Our target is an SMI1/KNR4 family protein from Micrococcales, with this sequence: MTQRPALPELYERMVEAELTEIHPWALLLGDKWEHRATHIEEVFPGWEIVPFARRTDNDDVACWDGHRVVLIDDYDLMRDNGVVRRHVMREYPSMDEWLHTAVQDFIEFGPL

And here is our starting design, a minibinder of 72 residues: MSEEAKKKKEEFKEAVLEFLDYLLEKGKFNEEDVEELRKEFIEAFNELGEDADESDVSDALIEFLVKLRKAR

In silico complex, binder last:
């Protein structure tokens, strides 16, 4: 059983506004969320993080840990002495900062 | 708001305005729609005071993206 932090209110605002994609990011909703959360628990047992968005151009997933957003790869695992490492590829100090970065990348490098 | 935050806010504003100019050149949006979107964005962004925090910026960006989607 995994206890996970509640997503920030910003996430709900994005869903209510139907902003479910900011290319290449797509929000994890419904069954897609459940499948990804289950996989994360299998490969990183006990890590209290909540996936909320995935990239559509690779396997990266953005997760909320209660204090920050962490980008992880739950399919290309790193190991230290045979033990799966909870490797954080990138972090954002808030979900707002993740969103601001995603929007800036989209308007600078998006669907041209 | 710190000097760093002011600089990032202004850079973000400039990036959005350049993006809107790009939309006019690409021709997918008519000129009136883009000019209205530009006006609404500038107005919303200027209403962010010195006390604005990241959540206020997020709200402005969400509103911009919703309007952009509708203008398409």
């Amino acid at each position: 059983m995994t206890q996970r932090p509640a997503l920030p209110e910003l996430y709900e605002r994005m869903v209510e506004a139907e902003l479910t994609e900011i290319h290449p990011w797509a929000l994890l909703l419904g069954d897609k969320w459940e499948h990804r959360a289950t996989h994360i628990e299998e490969v990183f047992p006990g890590w209290e993080i909540v996936p909320f968005a995935r990239r559509t151009d690779n396997d990266d997933v953005a997760c909320w840990d209660g204090h920050r957003v962490v980008l992880i790869d739950d399919y290309d695992l790193m190991r230290d002495n045979g033990v799966v490492r909870r490797h954080v590829m990138r972090e954002y100090p808030s979900m707002d900062e993740w969103l601001h970065t995603a929007v800036q990348d989209f308007i600078e490098f998006g669907p041209l | 708001m710190s000097e760093e935050a002011k600089k990032k806010k202004e850079e973000f504003k400039e990036a959005v305005l350049e993006f809107l100019d790009y939309l006019l050149e690409k021709g997918k949006f008519n000129e009136e729609d883009v000019e209205e979107l530009r006006k609404e964005f500038i107005e919303a962004f200027n209403e962010l005071g010195e006390d604005a925090d990241e959540s206020d910026v997020s709200d402005a960006l969400i509103e911009f993206l919703v309007k952009l989607r509708k203008a398409r």

Let's begin with the site. One target helix presents the acidic D96 and E97, followed by L99, H100, V103, Q104, F106 and I107. Another contributes R13 and A17, and leads into a loop carrying E18, L19 and I22.

The binder meets this surface with its first and third helices. From helix 1, K8 forms a salt bridge with target E97, while F12 lies against target H100, V103, Q104 and I107. From helix 3, S58 hydrogen-bonds to target D96 and H100, D59 pairs with target R13, and V57 and L61 rest on target H100. Further along, the binder's I62, L65 and V66 gather around target L19.

Every structure and every change in binding I describe is a computed prediction, with no measurement behind it. Each design is made from the best one so far, which I'll call the template, and is compared with it.

## Design 1: L61W and L65K

Given L61W and L65K, the variant is expected to fall far short of the template in binding the target. These helix 3 leucines touch target H100 and L19, respectively, and after the mutations no reliable bound structure emerges. Tryptophan may be too bulky, or lysine may bring a charge to a greasy surface, but we can't separate the two. We keep the starting design.

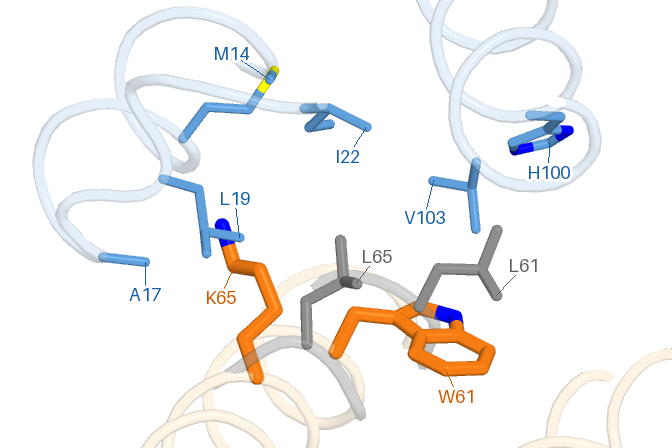
L65K and L61W are laid onto the earlier design's pose, with old side chains in gray, new ones in orange, and target M14, A17, L19, I22, H100 and V103 in blue. In every panel, a dashed line is a polar contact in that particular model; some don't hold up in repeat predictions, and the text doesn't count them.

## Design 2: D59P

I'd call D59P a heavy loser for predicted binding. The aspartate forms a salt bridge with target R13, and with proline the binder can't be placed with any certainty. Proline removes the charge, and it also lacks the backbone hydrogen that a helix needs, so helix 3 itself may be distorted. The template stays.

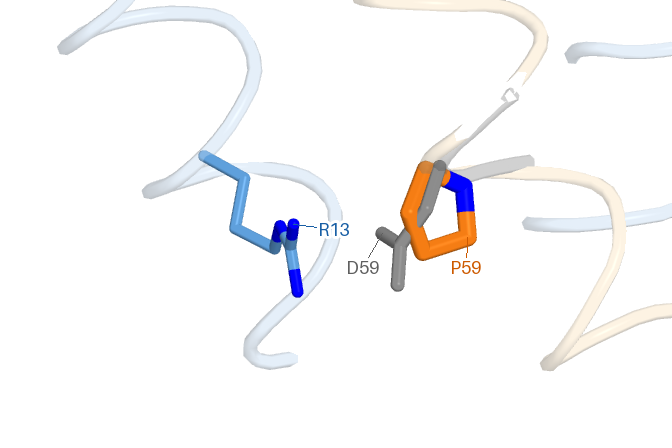
D59P is shown with target R13.

## Design 3: S55M and L61A

For S55M with L61A, predicted affinity is severely compromised. In the template, S55 hydrogen-bonds to target R13 and L61 leans on target H100, both from helix 3. The variant has no trustworthy pose to inspect. Alanine could leave a hollow where leucine sat, though methionine may share the blame. Neither is kept.

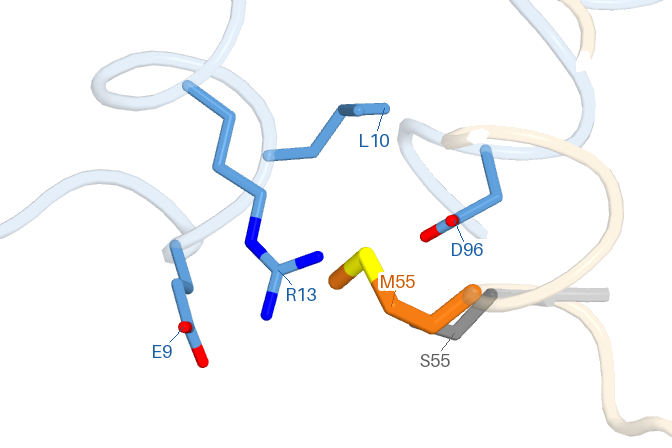
S55M appears with target E9, L10, R13 and D96.

## Design 4: K8R and I62R

It would seem that K8R and I62R leave predicted affinity far lower. No convincing complex appears. Arginine at binder position 8 retains the charge that pairs with target E97, so I suspect position 62 more, where a charged group replaces a hydrocarbon resting on target L19. That is only an inference, and we drop both.

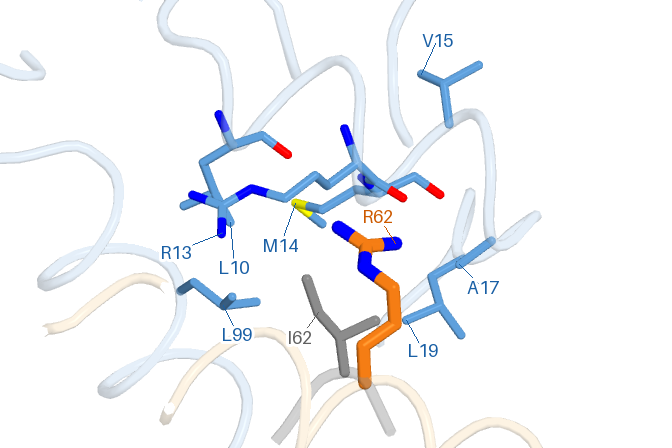
I62R is laid onto the earlier design's pose, among target residues including R13, M14, L19 and L99.

## Design 5: F12Y and L65Y

The binder now receives F12Y and L65Y, and the predicted outcome for binding is a decline. Y12 still touches target H100 and Q104, but gives up V103 and I107. Y65 keeps target L19, reaches I22 and F106, and hydrogen-bonds to the backbone of target E21. Meanwhile, binder R69 loses its bond to the backbone of target A17. A side chain can gain contacts while the design as a whole slips, and we stay with the template.

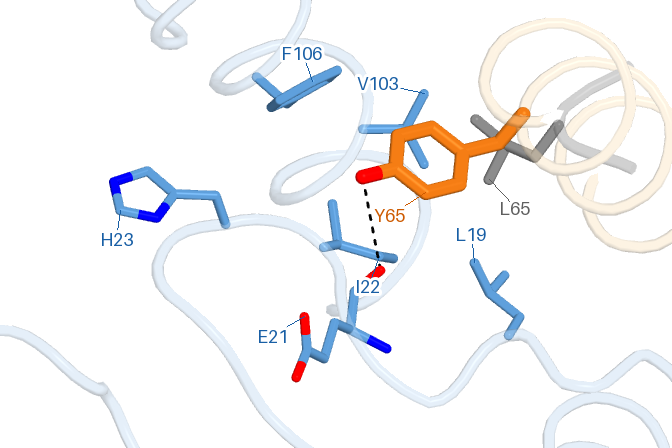
L65Y is shown with target L19, E21, I22, H23, V103 and F106.

## Design 6: K8V

The predicted binding outcome for K8V, compared with the template, is a wash. Lysine's salt bridge to target E97 disappears, and the short valine finds no lasting partner. Apparently this bridge is worth little in the starting design, perhaps because water competes well for both charges. We retain K8.

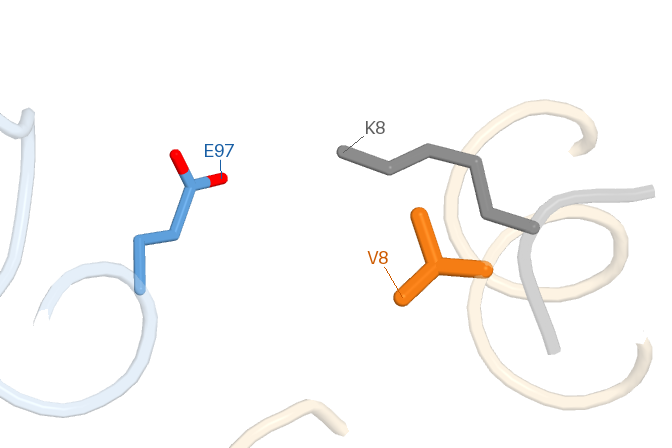
K8V is shown with target E97.

## Design 7: K26E and E54H

Given K26E and E54H, the variant is expected to roughly equal the template in binding. Binder position 26 makes no lasting target contact either way. E54 sits near the like charges of target D96 and E97, and histidine packs against both without that repulsion. However, the hydrogen bond to target S94 goes, as does binder K8's salt bridge. Gains and losses may cancel, and the template is unchanged.

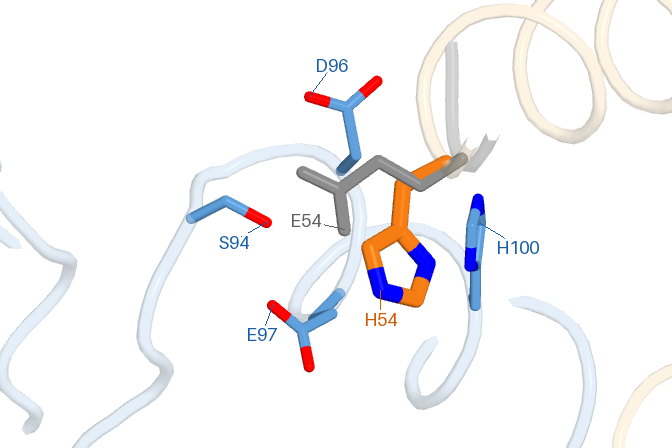
E54H appears with target S94, D96, E97 and H100.

## Design 8: F12T and L65A

I'd call F12T with L65A a loser for predicted binding, by a wide margin. F12 covers the target helix from H100 to I107, and L65 meets target L19. With both shortened, there is no dependable bound arrangement. The likely explanation is that helices 1 and 3 lose hydrophobic surface at once. We discard the pair.

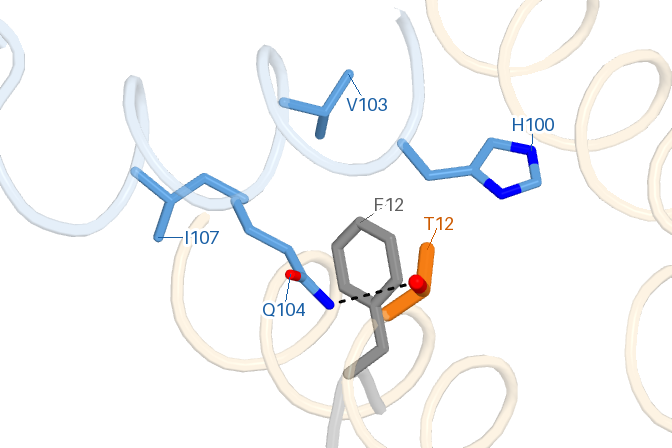
F12T is shown with target H100, V103, Q104 and I107.

## Design 9: A5V

For A5V, predicted affinity is greatly improved. Yet neither alanine nor valine at this early helix 1 position holds a steady contact with the target. The differences appear elsewhere: binder K8 now lies against target H100 and hydrogen-bonds to it, and binder I62 reaches target L99.

Perhaps the larger side chain adjusts how the helices settle onto the site, although the contacts don't reveal how. Because this mutation comes alone, we can credit it with the gain. This design becomes the template.

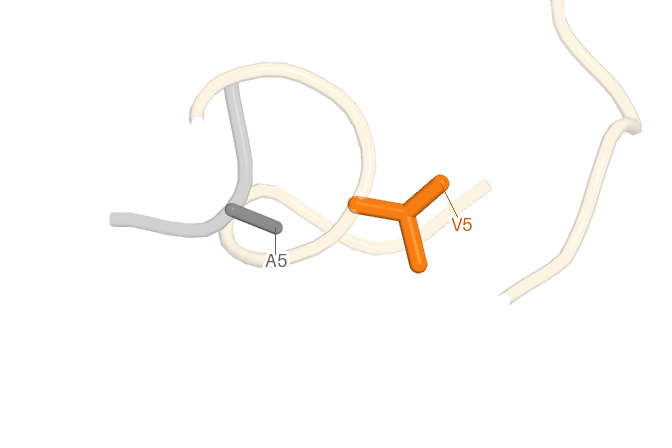
A5V is shown with no target residue close enough to draw.

## Design 10: V16I and L61I

It would seem that V16I and L61I leave modelled affinity much lower. Locally, little changes: binder position 16 still only grazes target I107, and position 61 still meets target H100 and V103. But binder K8 and F12 both lose their hold on target H100, even as binder L65 gains target V103. Isoleucine branches closer to the backbone than leucine and is larger than valine, so either mutation might shift the helices. We keep neither.

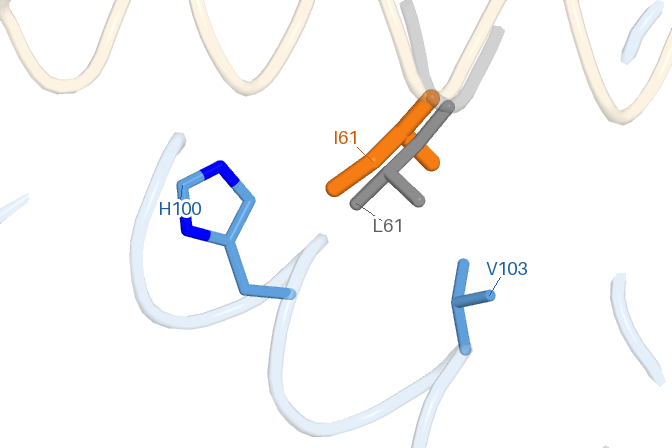
L61I appears with target H100 and V103.

## Design 11: F12M and N30T

The next mutations are F12M and N30T, and the computed outcome for binding is essentially no change. Methionine, flexible and hydrophobic, covers target H100, V103 and Q104 as phenylalanine does. Position 30, in a binder loop, has no steady target partner before or after. Notice that binder K8 loses target H100 here without an evident net cost, so that contact alone can't account for our outcomes. The template stands.

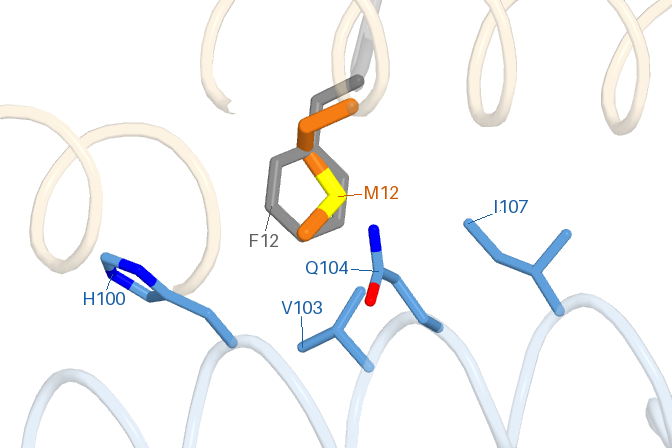
F12M is shown with target H100, V103, Q104 and I107.

## Design 12: L61Q and L68M

Against the template, the predicted binding outcome for L61Q and L68M is a loss. Glutamine trades leucine's packing against target H100 for a hydrogen bond, while still touching V103. M68 settles onto target F106, which leucine only brushed. Other contacts appear too, including a bond from binder E11 to target H100.

However, binder F12 comes away from target H100 and Q104, and binder K8 loses its hydrogen bond. My reading is that the new contacts don't repay the disturbed packing. Neither mutation goes forward.

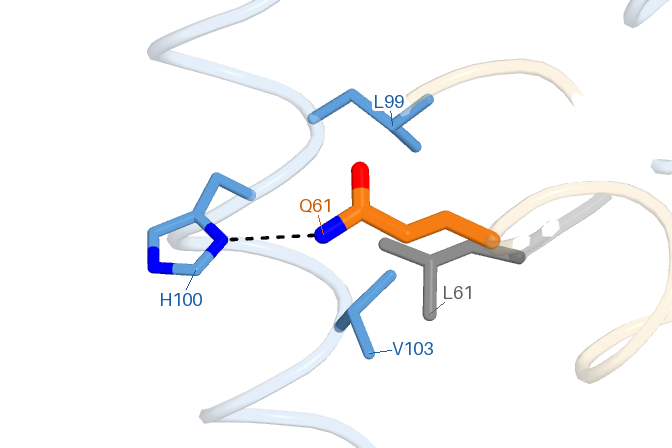
L61Q appears with target L99, H100 and V103.

## Design 13: E4H and F29L

Given E4H and F29L, the variant is expected to surpass the template in binding the target. Near the start of helix 1, E4 has no steady partner, whereas histidine rests against target E97 and hydrogen-bonds to it. Replacing an acid with a hydrogen-bond donor makes sense beside this acidic patch. Binder loop position 29 stays off the interface, so H4 is the more visible explanation, though it isn't tested alone. Both join V5 in the new template.

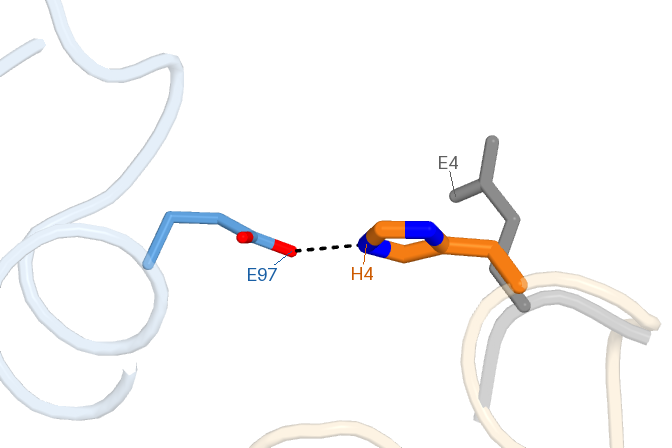
E4H is shown with target E97.

## Design 14: F12Y and Y22F

I'd call F12Y with Y22F a major setback for predicted binding. Y12 hydrogen-bonds to the backbone of target H100, but once again loses target V103. Binder position 22 lets go of target P111, and binder K8 and S58 lose interactions with target H100. Both designs containing Y12 suggest that its hydroxyl displaces the ring from a hydrophobic seat, although each carries a second mutation. We keep the template.

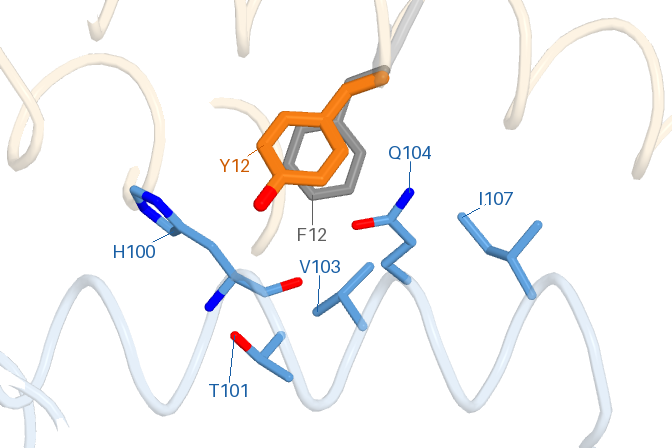
F12Y appears with target H100, T101, V103, Q104 and I107.

## Design 15: V16L and L61F

For V16L with L61F, computed affinity is badly compromised. Where L61 touches target H100 and V103, phenylalanine makes no lasting contact, and L16 merely skims target V103 in place of I107. Binder F12 also loses target V103 and Q104. A new salt bridge from binder R69 to target E18 doesn't rescue the design. The added bulk may pry the central packing apart, and we leave both mutations behind.

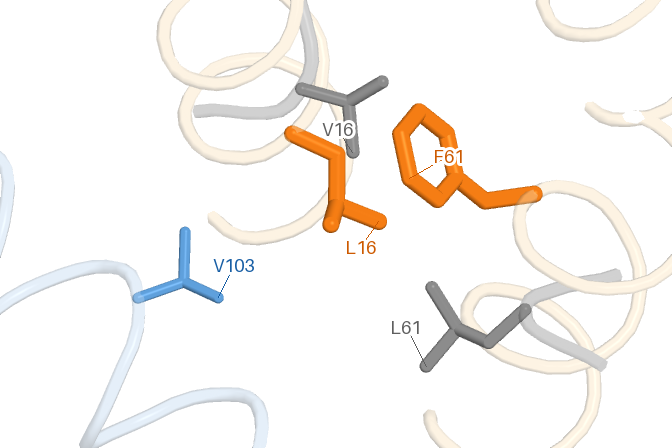
L61F and V16L are shown with target V103, with the old binder laid onto the new pose.

## Design 16: A15E and F45M

It would seem that A15E and F45M leave predicted affinity higher. On helix 1, alanine's contact with target I107 gives way to a hydrogen bond from glutamate to target Q104, whose amide is a natural partner for a carboxylate. Binder F19 also gains target F106. Position 45, on helix 2, has no steady target contact, but could influence how the binder packs internally. The credit belongs to the pair, and both enter the template.

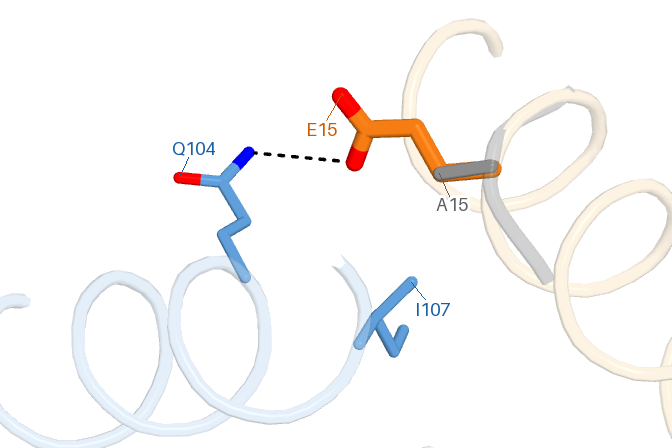
A15E is shown with target Q104 and I107.

## Design 17: S55W and D59E

Here the binder receives S55W and D59E, and the expected outcome for binding is little or no change. Serine only brushes target D96 in this template, while tryptophan spreads over target E9, L10 and R13. Glutamate preserves the salt bridge to target R13, which binder I62 now touches too. The contacts don't explain why this extra coverage brings no gain. The template stays.

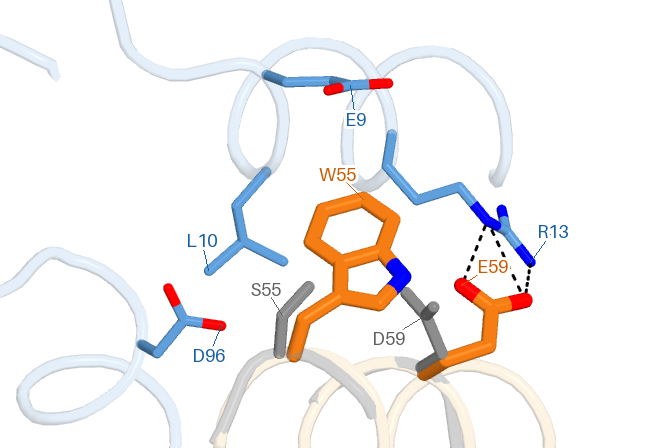
S55W and D59E appear with target E9, L10, R13 and D96.

## What this target wants

The best design overall is design 16, which carries E4H, A5V, A15E, F29L and F45M. It is predicted to bind far better than the start, and its interface is modelled with confidence.

Here is its sequence: MSEHVKKKKEEFKEEVLEFLDYLLEKGKLNEEDVEELRKEFIEAMNELGEDADESDVSDALIEFLVKLRKAR

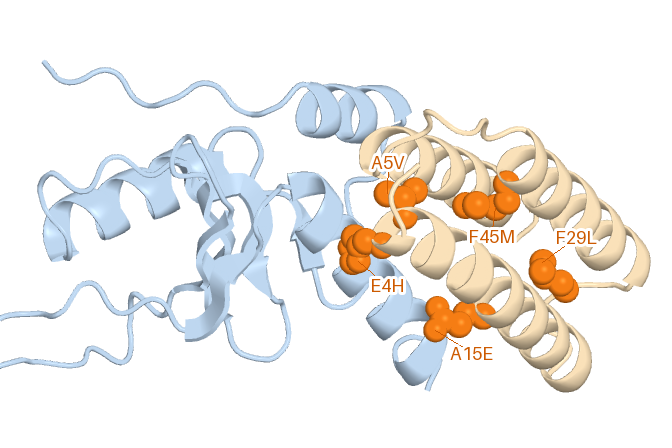
The whole final complex shows the target in pale blue and the binder in pale orange, with side chains that differ from the start as orange spheres.

The predictions favor a closely fitted hydrophobic center over target H100 and V103. At binder position 61, that means leucine: every replacement fares worse, though always alongside another mutation. Position 12 suits phenylalanine and appears to tolerate methionine. Around this center, the binder's I62, L65 and V66 cover target L19, and its F19 covers target F106, I107 and P111.

Around that packing, the predictions favor matched polar partners. The binder keeps S58 for target D96 and H100, and an acid at position 59 for target R13. It adds H4 for target E97 and E15 for target Q104. Valine at binder position 5 reminds us that a helpful residue need not touch the target at all.

What should we avoid? With the caution that most mutations come in pairs, the predictions argue against proline at binder position 59, positive charges at 62 or 65, tyrosine or a small residue at 12, and reshaping 16 and 61 together. They favor preserving the central packing and making additions along helix 1 around it.